# Refining a nanobody against an SRPBCC domain-containing protein

The target is an SRPBCC domain-containing protein from Peribacillus frigoritolerans.

Target sequence: MTEQLIVRDEILIEANSQKVWEVLTKPKYVAEWDELPENYPNEDMTEGSKVIWELPNGGQSITKIIRAVVQKELKIALNVSNWEVRPNEGDVAYNYQLKEKGDSTLLRIEIGDFS

Starting nanobody, numbered sequentially along the chain: QVQLVESGGGLVQAGGSLRLSCAASGFTITLGLLAWYRQAPGKEREWVAAILGIGGATKYADSVKGRFTISRDNAKNTVYLQMNSLKPEDTAVYYCYVNSRRGYWGQGTQVTVSA

Predicted complex (target, then binder):
């Protein structure tokens, strides 16, 4: 089996955790850094929320919020229908953790496993 | 709609260098993963290098550490792979991969390293 592909970082963002949370979750801000499907919800996403993307070759990419603690933790599981081996939910995920640091936010990021 | 187009592949002698580019259209500011994979004939596709869309943390497969450098230029919607000290075993089709909320693959670019 190949090496795991999990990438981690921490960055200090000069914005409070409410603003950082909004950039990660509100559709108007998400549209600035990602392509949204036509049926993307207009309201903030919460735990259990799914977004479905149709793939060019048929099949779907599905994101699901599997943990959301407002302004503290956001974990988004990814599952793609045409993967040969389907991972357990959350094995391929975007994990964002926020911690207030005065007027700034320490954002801890863990993305993977994309091996 | 995001499309990824790789370029910069070709034939090079062992010990040489190449720089691959992956130009994205339909650009968004990504909070996800940008990566290069490769696939040699008769082998499984394997990840080579990855970089986070923000923060800039990188990860390299052991086989390429110290020889390859991944980078990004968000203003140009482009991901790069600088490949130095190339070896015949680096011969493969190299694929650009970007994942923010869904994954996008490029068409691939051939790299051939001759003795």
């Amino acid at each position: 089996m190949t090496e795991q592909l999990i990438v981690r970082d921490e960055i200090l963002i000069e914005a409070n955790s409410q603003k950082v949370w909004e950039v990660l979750t509100k559709p108007k801000y998400v549209a600035e850094w990602d392509e949204l499907p036509e049926n993307y919800p207009n309201e903030d996403m919460t735990e259990g929320s799914k977004v479905i993307w149709e793939l060019p070759n048929g099949g779907q990419s599905i994101t699901k919020i599997i943990r959301a603690v407002v302004q503290k933790e956001l974990k988004i599981a990814l599952n793609v229908s045409n993967w040969e081996v389907r991972p357990n939910e959350g094995d391929v995920a975007y994990n964002y953790q926020l911690k207030e640091k005065g007027d700034s936010t320490l954002l801890r990021i863990e993305i993977g496993d994309f091996s | 709609q995001v499309q990824l187009v790789e370029s910069g592949g070709g034939l090079v002698q062992a010990g040489g260098s190449l720089r691959l580019s992956c130009a994205a259209s339909g650009f968004t500011i990504t909070l996800g993963l940008l990566a290069w994979y490769r696939q040699a004939p008769g082998k499984e596709r394997e990840w080579v290098a990855a970089i986070l869309g923000i923060g800039g943390a990188t990860k390299y497969a052991d086989s390429v550490k110290g020889r390859f450098t991944i980078s990004r230029d968000n203003a140009k919607n482009t991901v790069y792979l600088q490949m130095n000290s190339l070896k015949p075993e680096d011969t493969a089709v190299y694929y650009c991969y970007v994942n923010s909320r869904r994954g996008y693959w490029g068409q691939g670019t051939q790299v051939t390293v001759s003795a």

All structures and outcomes here come from comparing computed predictions, and none has been measured.

## 1. G55F and R101Y

The binder's G55, in CDR2, grazes target D9 and I11. Its R101, in CDR3, forms a salt bridge with target D34 and lies against V30, W33 and W53. With both made aromatic, predicted affinity falls sharply, so the starting design remains the template for further edits. The model finds no reliable pose, leaving no contacts to explain the loss.

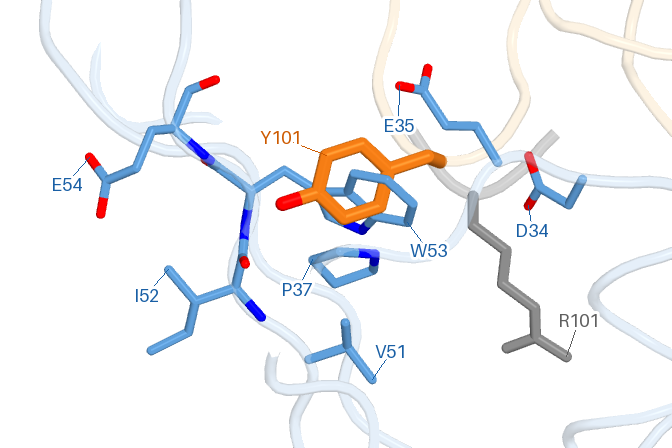
R101Y laid onto the template's pose, with the old side chain gray, the new one orange, and target residues including D34, E35 and W53 blue. These views use one predicted model apiece and draw its polar contacts as dashes; only those that persist from model to model count as bonds in the text.

## 2. T30K and Y97E

T30 in CDR1 brushes target W33, and Y97 in CDR3 rests on target F114. Giving both a charge leaves predicted affinity about the same, and the template is kept. Neither new residue holds a steady contact, while the binder's R102 gains a salt bridge to target E35. The ring at 97 seems dispensable, although gains elsewhere may mask its loss.

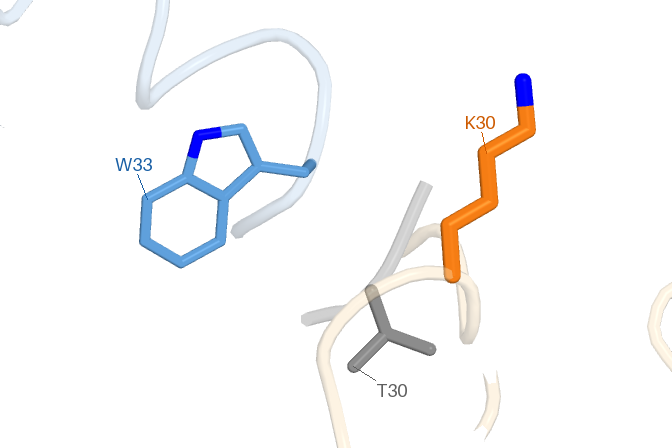
T30K beside target W33.

## 3. G55F and K59Q

Both edits lie in CDR2, where G55 sits near target D9 and I11, and K59 touches target L5 and hydrogen-bonds to the Q4 and I6 backbone. This candidate is far less likely to bind, by the model, and is dropped. Again no dependable pose emerges. G55F is common to both such cases, suggesting that a ring fits poorly there, though K59Q may also contribute.

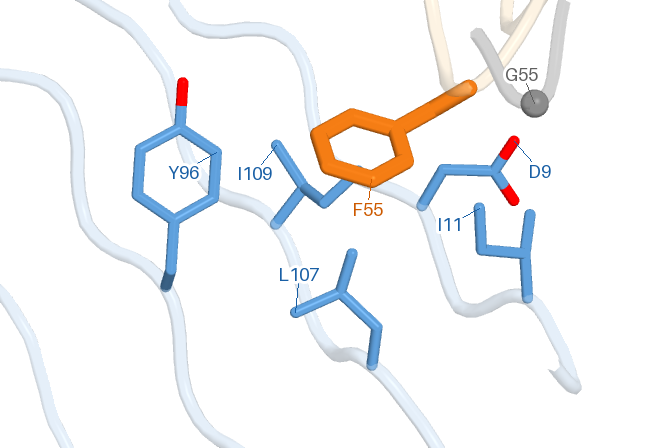
G55F laid onto the template's pose, near target D9, I11 and I109.

## 4. G32N and R101W

G32 in CDR1 scarcely reaches target I111, whereas the binder's R101 pairs with target D34. Predicted affinity is essentially unchanged, and neither edit is adopted. N32 hydrogen-bonds to the backbone of target W33. W101 gives up the salt bridge but nestles among target V30, W33, Y40, W53, T63, I76 and Y94, so broader packing may make up for the missing charge.

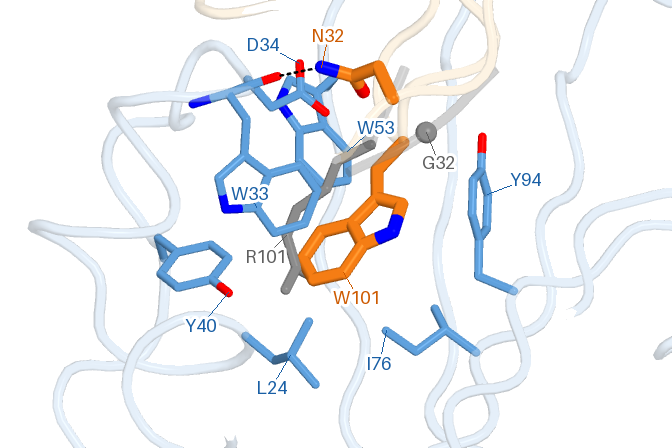
R101W and G32N among target W33, D34, Y40, W53 and Y94.

## 5. T28S and N99G

T28 in CDR1 skims target E32 and W33. N99 in CDR3 hydrogen-bonds to target Y94 and touches F114. With both side chains trimmed, the modelled interaction gets stronger, and this candidate becomes the template. S28 lies against target W33 and bonds to it backbone to backbone, while G99 only grazes Y94. Smaller residues may let the loops settle better, but neither edit is tested alone.

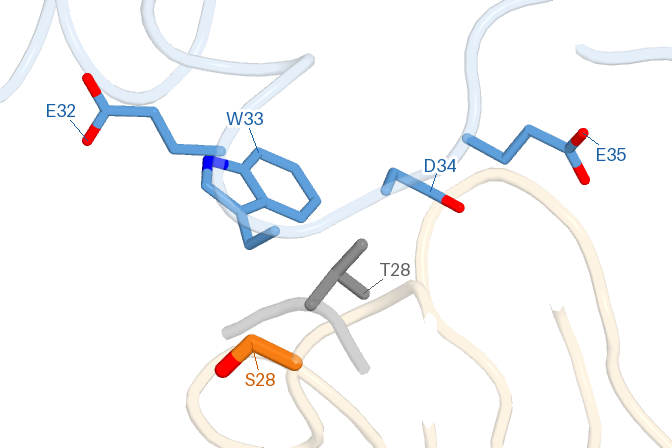
T28S beside target E32, W33, D34 and E35.

## 6. G32N and I54L

In the new template, G32 has no lasting target contact, and I54 in CDR2 leans on target I11. Predicted affinity rises, and both edits are carried forward. L54 keeps the I11 contact, and N32 bonds to the target's W33 backbone. Nearby, the binder's F27 now meets W33, and S28 shifts its backbone bond to target E32. A better seated CDR1 is plausible, although G32N brought no net gain alongside R101W.

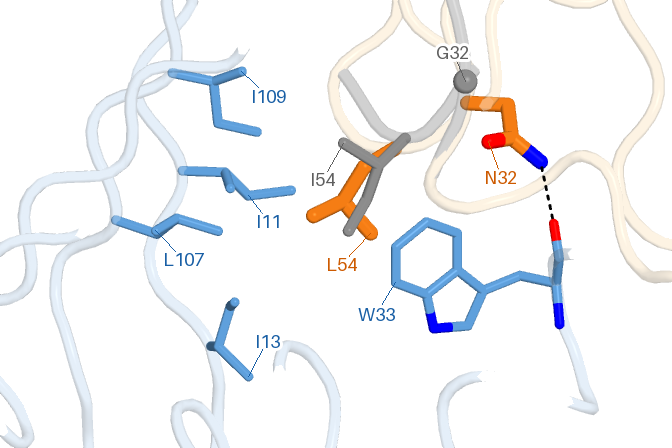
I54L and G32N with target I11, I13, W33 and I109.

## 7. G56L, A57S and R101F

In CDR2, G56 brushes target D9 and A57 bonds to it through the backbone. The binder's R101 sits among target W33, W53, T63, I76 and Y94 and hydrogen-bonds to the L24 backbone. The combination is predicted to weaken binding and is set aside. S57 adds hydrogen bonds to target R8 and D9, while L56 gains nothing. F101 keeps most of the packing but loses L24 and W33, which may outweigh the added bonds.

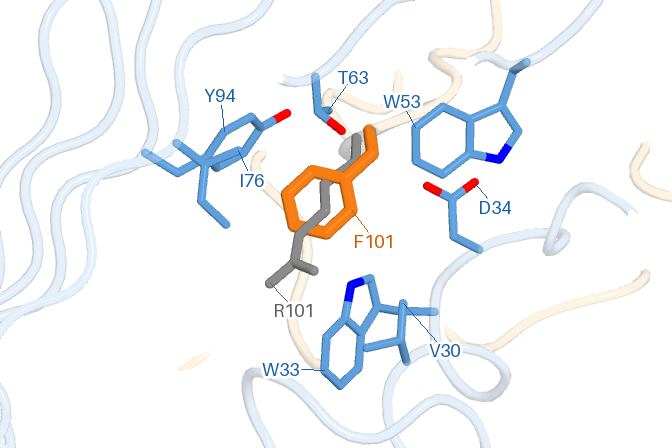
R101F surrounded by target V30, W53, T63, I76 and Y94.

## 8. N32Y, Y97F and G99A

The binder's N32 bonds to the target's W33 backbone, Y97 rests on target F114, and G99 lies close to target Y94. Predicted affinity decreases steeply, so the template stands. Y32 reaches target W33 and D34, and F97 and A99 both touch F114, but the binder's F27 and S28 lose their holds on W33 and E32. Added bulk at 32 or 99 may displace CDR1.

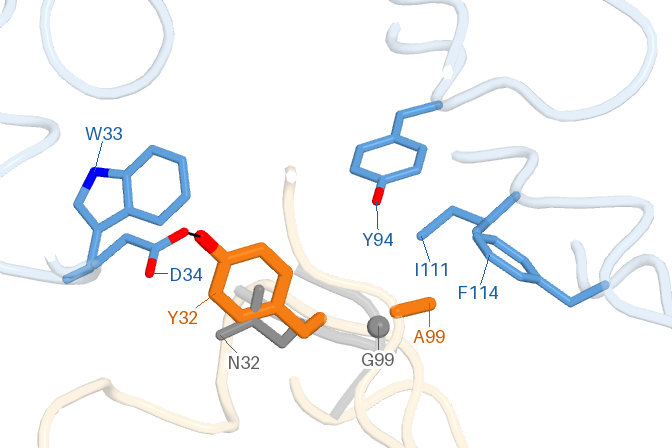
N32Y and G99A near target W33, D34, Y94 and F114.

## 9. L52F and G55S

L52 in CDR2 covers a hydrophobic strand surface made of target V7, I109 and I111, and G55 skims target D9 and I11. The modelled interaction gets much weaker, and both edits are discarded. Local contacts do not explain this, since F52 keeps its partners and S55 bonds to D9. Farther away, the binder's V2, F27 and S28 lose contacts, perhaps because the whole nanobody shifts.

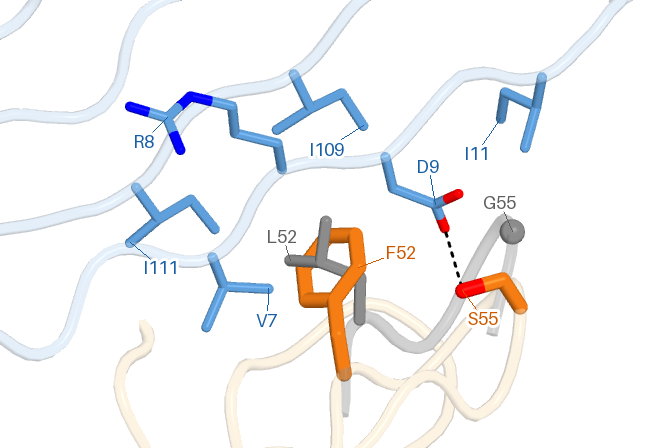
L52F and G55S against target V7, D9, I109 and I111.

## 10. F27T and G56R

F27 in CDR1 lies against target W33, while G56 hardly reaches target D9. By the model, this candidate is less likely to bind, and the template is unchanged. T27 touches W33 and bonds to its backbone, and the backbone of R56 bonds to D9. However, the binder's N32 and R101 lose contacts with W33, so the phenylalanine may help organize the loops around that tryptophan.

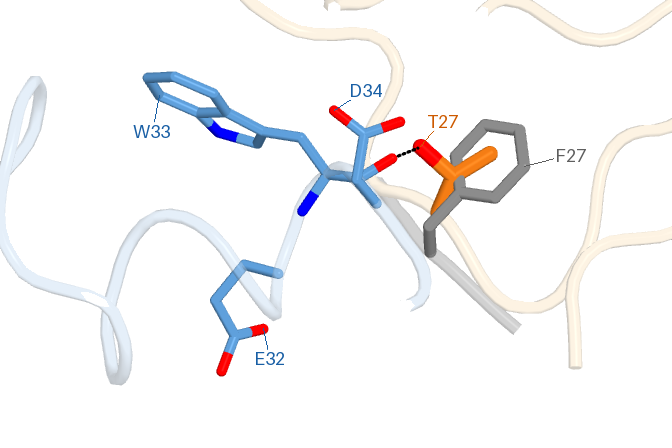
F27T beside target E32, W33 and D34.

## 11. S28L, L52I and R101G

Each CDR receives an edit. S28 shares a backbone bond with target E32, L52 covers target V7, I109 and I111, and R101 fills the pocket around target W53 and Y94. Predicted affinity falls, and none of the edits is kept. L28 and I52 preserve their predecessors' contacts, but G101 retains only backbone bonds to target D34 and S61. The emptied pocket is the likeliest cost.

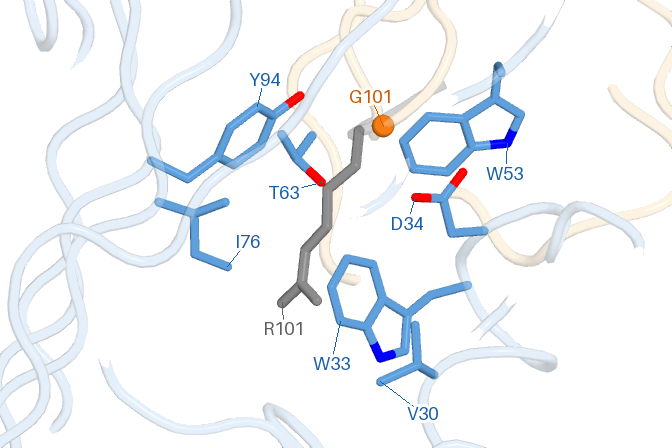
R101G amid target W33, D34, W53, T63 and Y94.

## 12. N32F and R102K

N32 supplies a hydrogen bond to target W33. R102 in CDR3 pairs with target E35, bonds to D34, and stretches over W53, L55 and P56. These edits are predicted to weaken binding greatly and are rejected. K102 keeps the salt bridge but loses D34 and P56. F32 cannot make asparagine's hydrogen bond, and the binder's F27 and S28 lose contacts as they did with N32Y, suggesting that a ring at 32 unsettles CDR1.

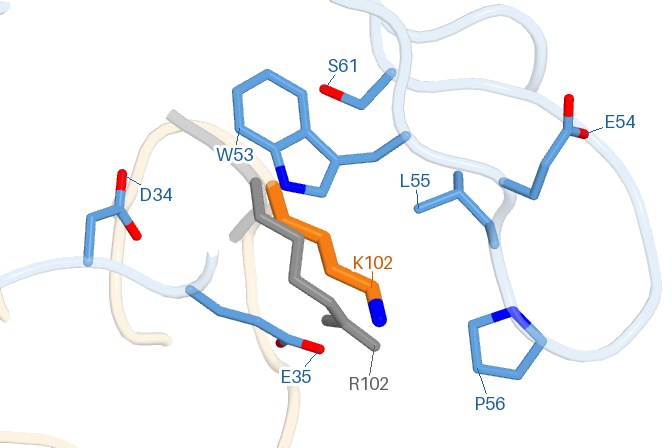
R102K near target E35, W53, L55 and P56.

## 13. L54I, G56S and Y104R

L54 touches target I11, G56 grazes target D9, and Y104 in CDR3 hydrogen-bonds to target D34 and the E35 backbone. Predicted affinity increases, and all three edits enter the template. The restored I54 still meets I11, S56 gains a backbone bond to D9, and R104 forms a salt bridge with E35. A positive charge probably suits this acidic target loop, though the CDR2 edits may share the credit.

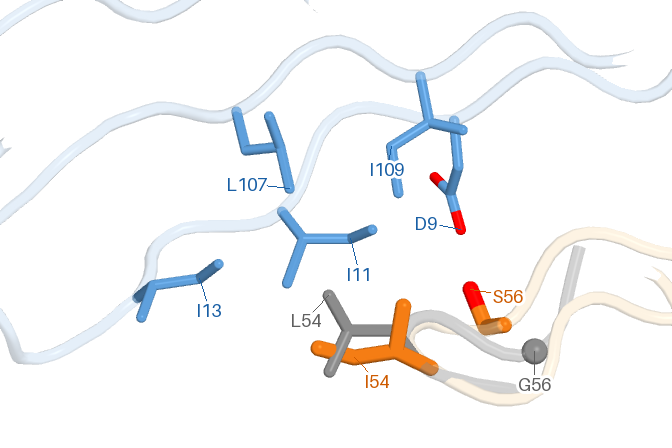
L54I and G56S with target D9, I11 and I13.

## 14. F27D, S28N and I54F

The binder's F27 and S28 both rest on target W33, with S28 also bonded to the target's E32 backbone, and I54 contacts target I11. The modelled interaction gets weaker, so the template stays. N28 still bonds to E32 and F54 extends to target I109, but D27 finds no steady partner. Trading an aromatic contact for a negative charge near an acidic loop is a likely penalty.

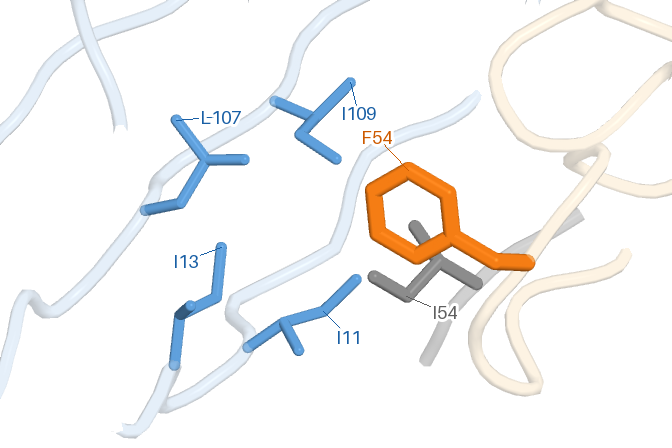
I54F beside target I11, I13, L107 and I109.

## 15. Y97S and S100Y

Within CDR3, Y97 leans on target F114, and S100 hydrogen-bonds to target D34 and, through its backbone, Y94. A large fall in predicted affinity rules this pair out. S97 loses F114, Y100 loses the bond to D34, and several CDR1 contacts disappear. Because removing the ring at 97 was tolerated in candidate 2, crowding at 100 is the stronger suspect.

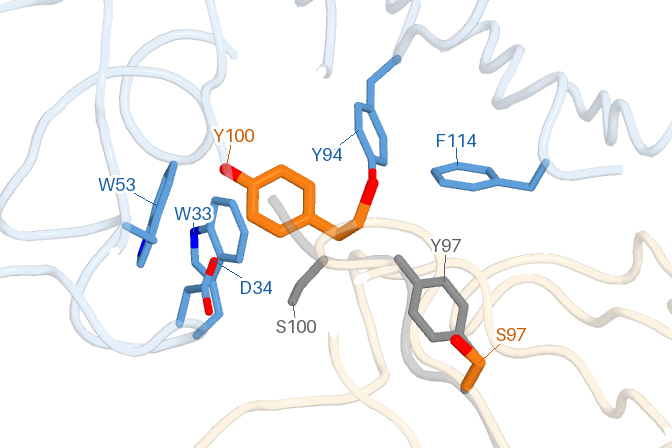
S100Y and Y97S near target D34, Y94 and F114.

## 16. S28T and R104Y

Both edits restore starting residues, replacing S28, which contacts target E32 and W33, and R104, which pairs with target E35. Predicted affinity decreases, and the template keeps serine and arginine. T28 bonds to E32 but no longer rests on W33, while Y104 offers hydrogen bonds in place of the salt bridge. Either loss could matter, consistent with candidates 5 and 13.

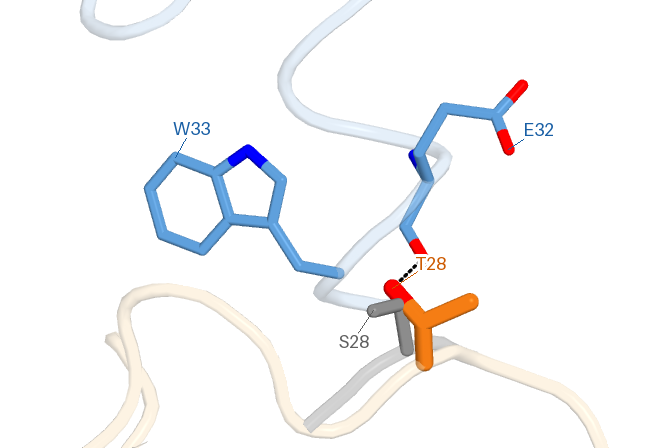
S28T beside target E32 and W33.

## 17. K59T and R101V

K59 touches target L5 and bonds to the Q4 backbone. R101 occupies its pocket, with hydrogen bonds to target L24 and Y40. Shortening both makes the candidate much less likely to bind, by the model, and it is abandoned. There is no trustworthy pose to interpret. Since even glycine at 101 allowed a pose, the loss of K59 may be important here.

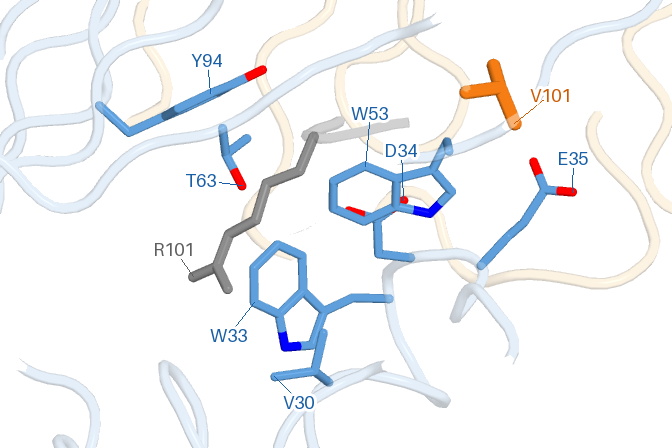
R101V laid onto the template's pose, among target W33, D34, W53 and Y94.

## 18. G99D and R104E

The binder's G99 makes a backbone bond to target Y94, and R104 pairs with target E35. Making both acidic is predicted to weaken binding severely, and the template is retained. D99 keeps the backbone bond and touches target F114, but E104 loses the salt bridge and merely brushes target L55 and P56. CDR1 loses contacts too. Repulsion from target D34 and E35 is a reasonable explanation, possibly compounded by bulk at 99.

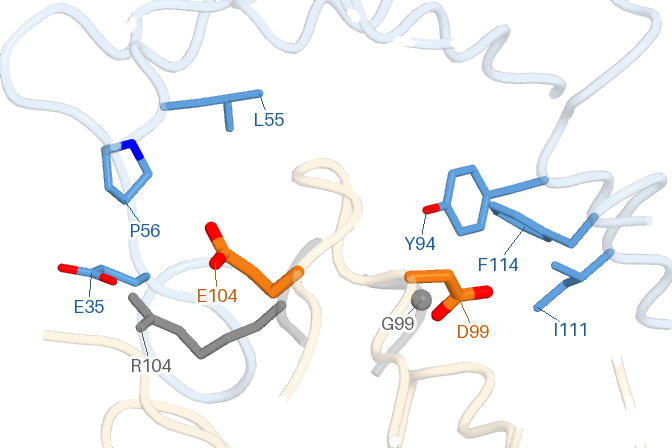
G99D and R104E with target E35, L55, P56, Y94 and F114.

## The resulting design

Candidate 13 is the best overall, with a predicted affinity far above that of the start. It carries T28S, G32N, G56S, N99G and Y104R, with position 54 back at isoleucine.

Final sequence: QVQLVESGGGLVQAGGSLRLSCAASGFSITLNLLAWYRQAPGKEREWVAAILGIGSATKYADSVKGRFTISRDNAKNTVYLQMNSLKPEDTAVYYCYVGSRRGRWGQGTQVTVSA

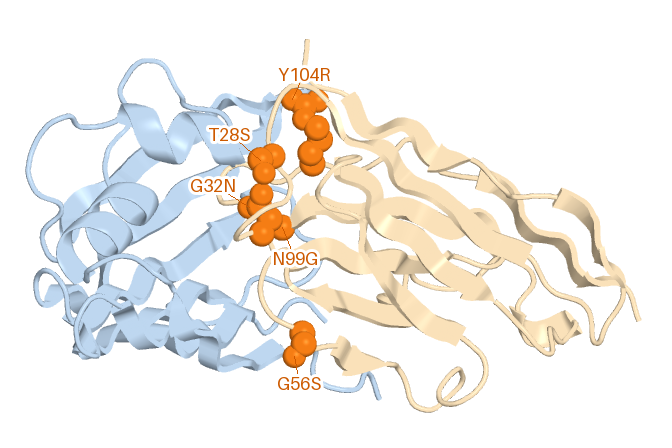
The whole final complex, with the target pale blue, the binder pale orange, and side chains that differ from the start as orange spheres.

## What this target wants from a binder

The edits always came in groups, so preferences at single positions are inferences. Around the target's acidic stretch from E32 to E35, the predictions favor an aromatic residue at binder position 27, compact polar residues at 28 and 32, and arginines at 102 and 104. CDR3 fares best with glycine at 99, serine at 100 and a long side chain at 101 reaching among target W33, W53 and Y94. Arginine serves there, and tryptophan appears tolerated.

Along the target's strands, the favored design sets the aliphatic binder residues L33, L52 and I54 against target V7, I11, I109 and I111, while its small S56 and A57 offer backbone bonds to target D9. The binder's W47 and K59 hold the target's N-terminal segment, and Y37 and Y97 meet target F114, though Y97 seems replaceable.

The predictions argue against acidic residues facing the acidic loop, rings at binder positions 32 and 100, replacing G55 or K59, and shortening R101. They also discourage gaining a local contact at the expense of CDR1's hold on target E32 and W33, a trade that recurs among the largest losses in predicted affinity.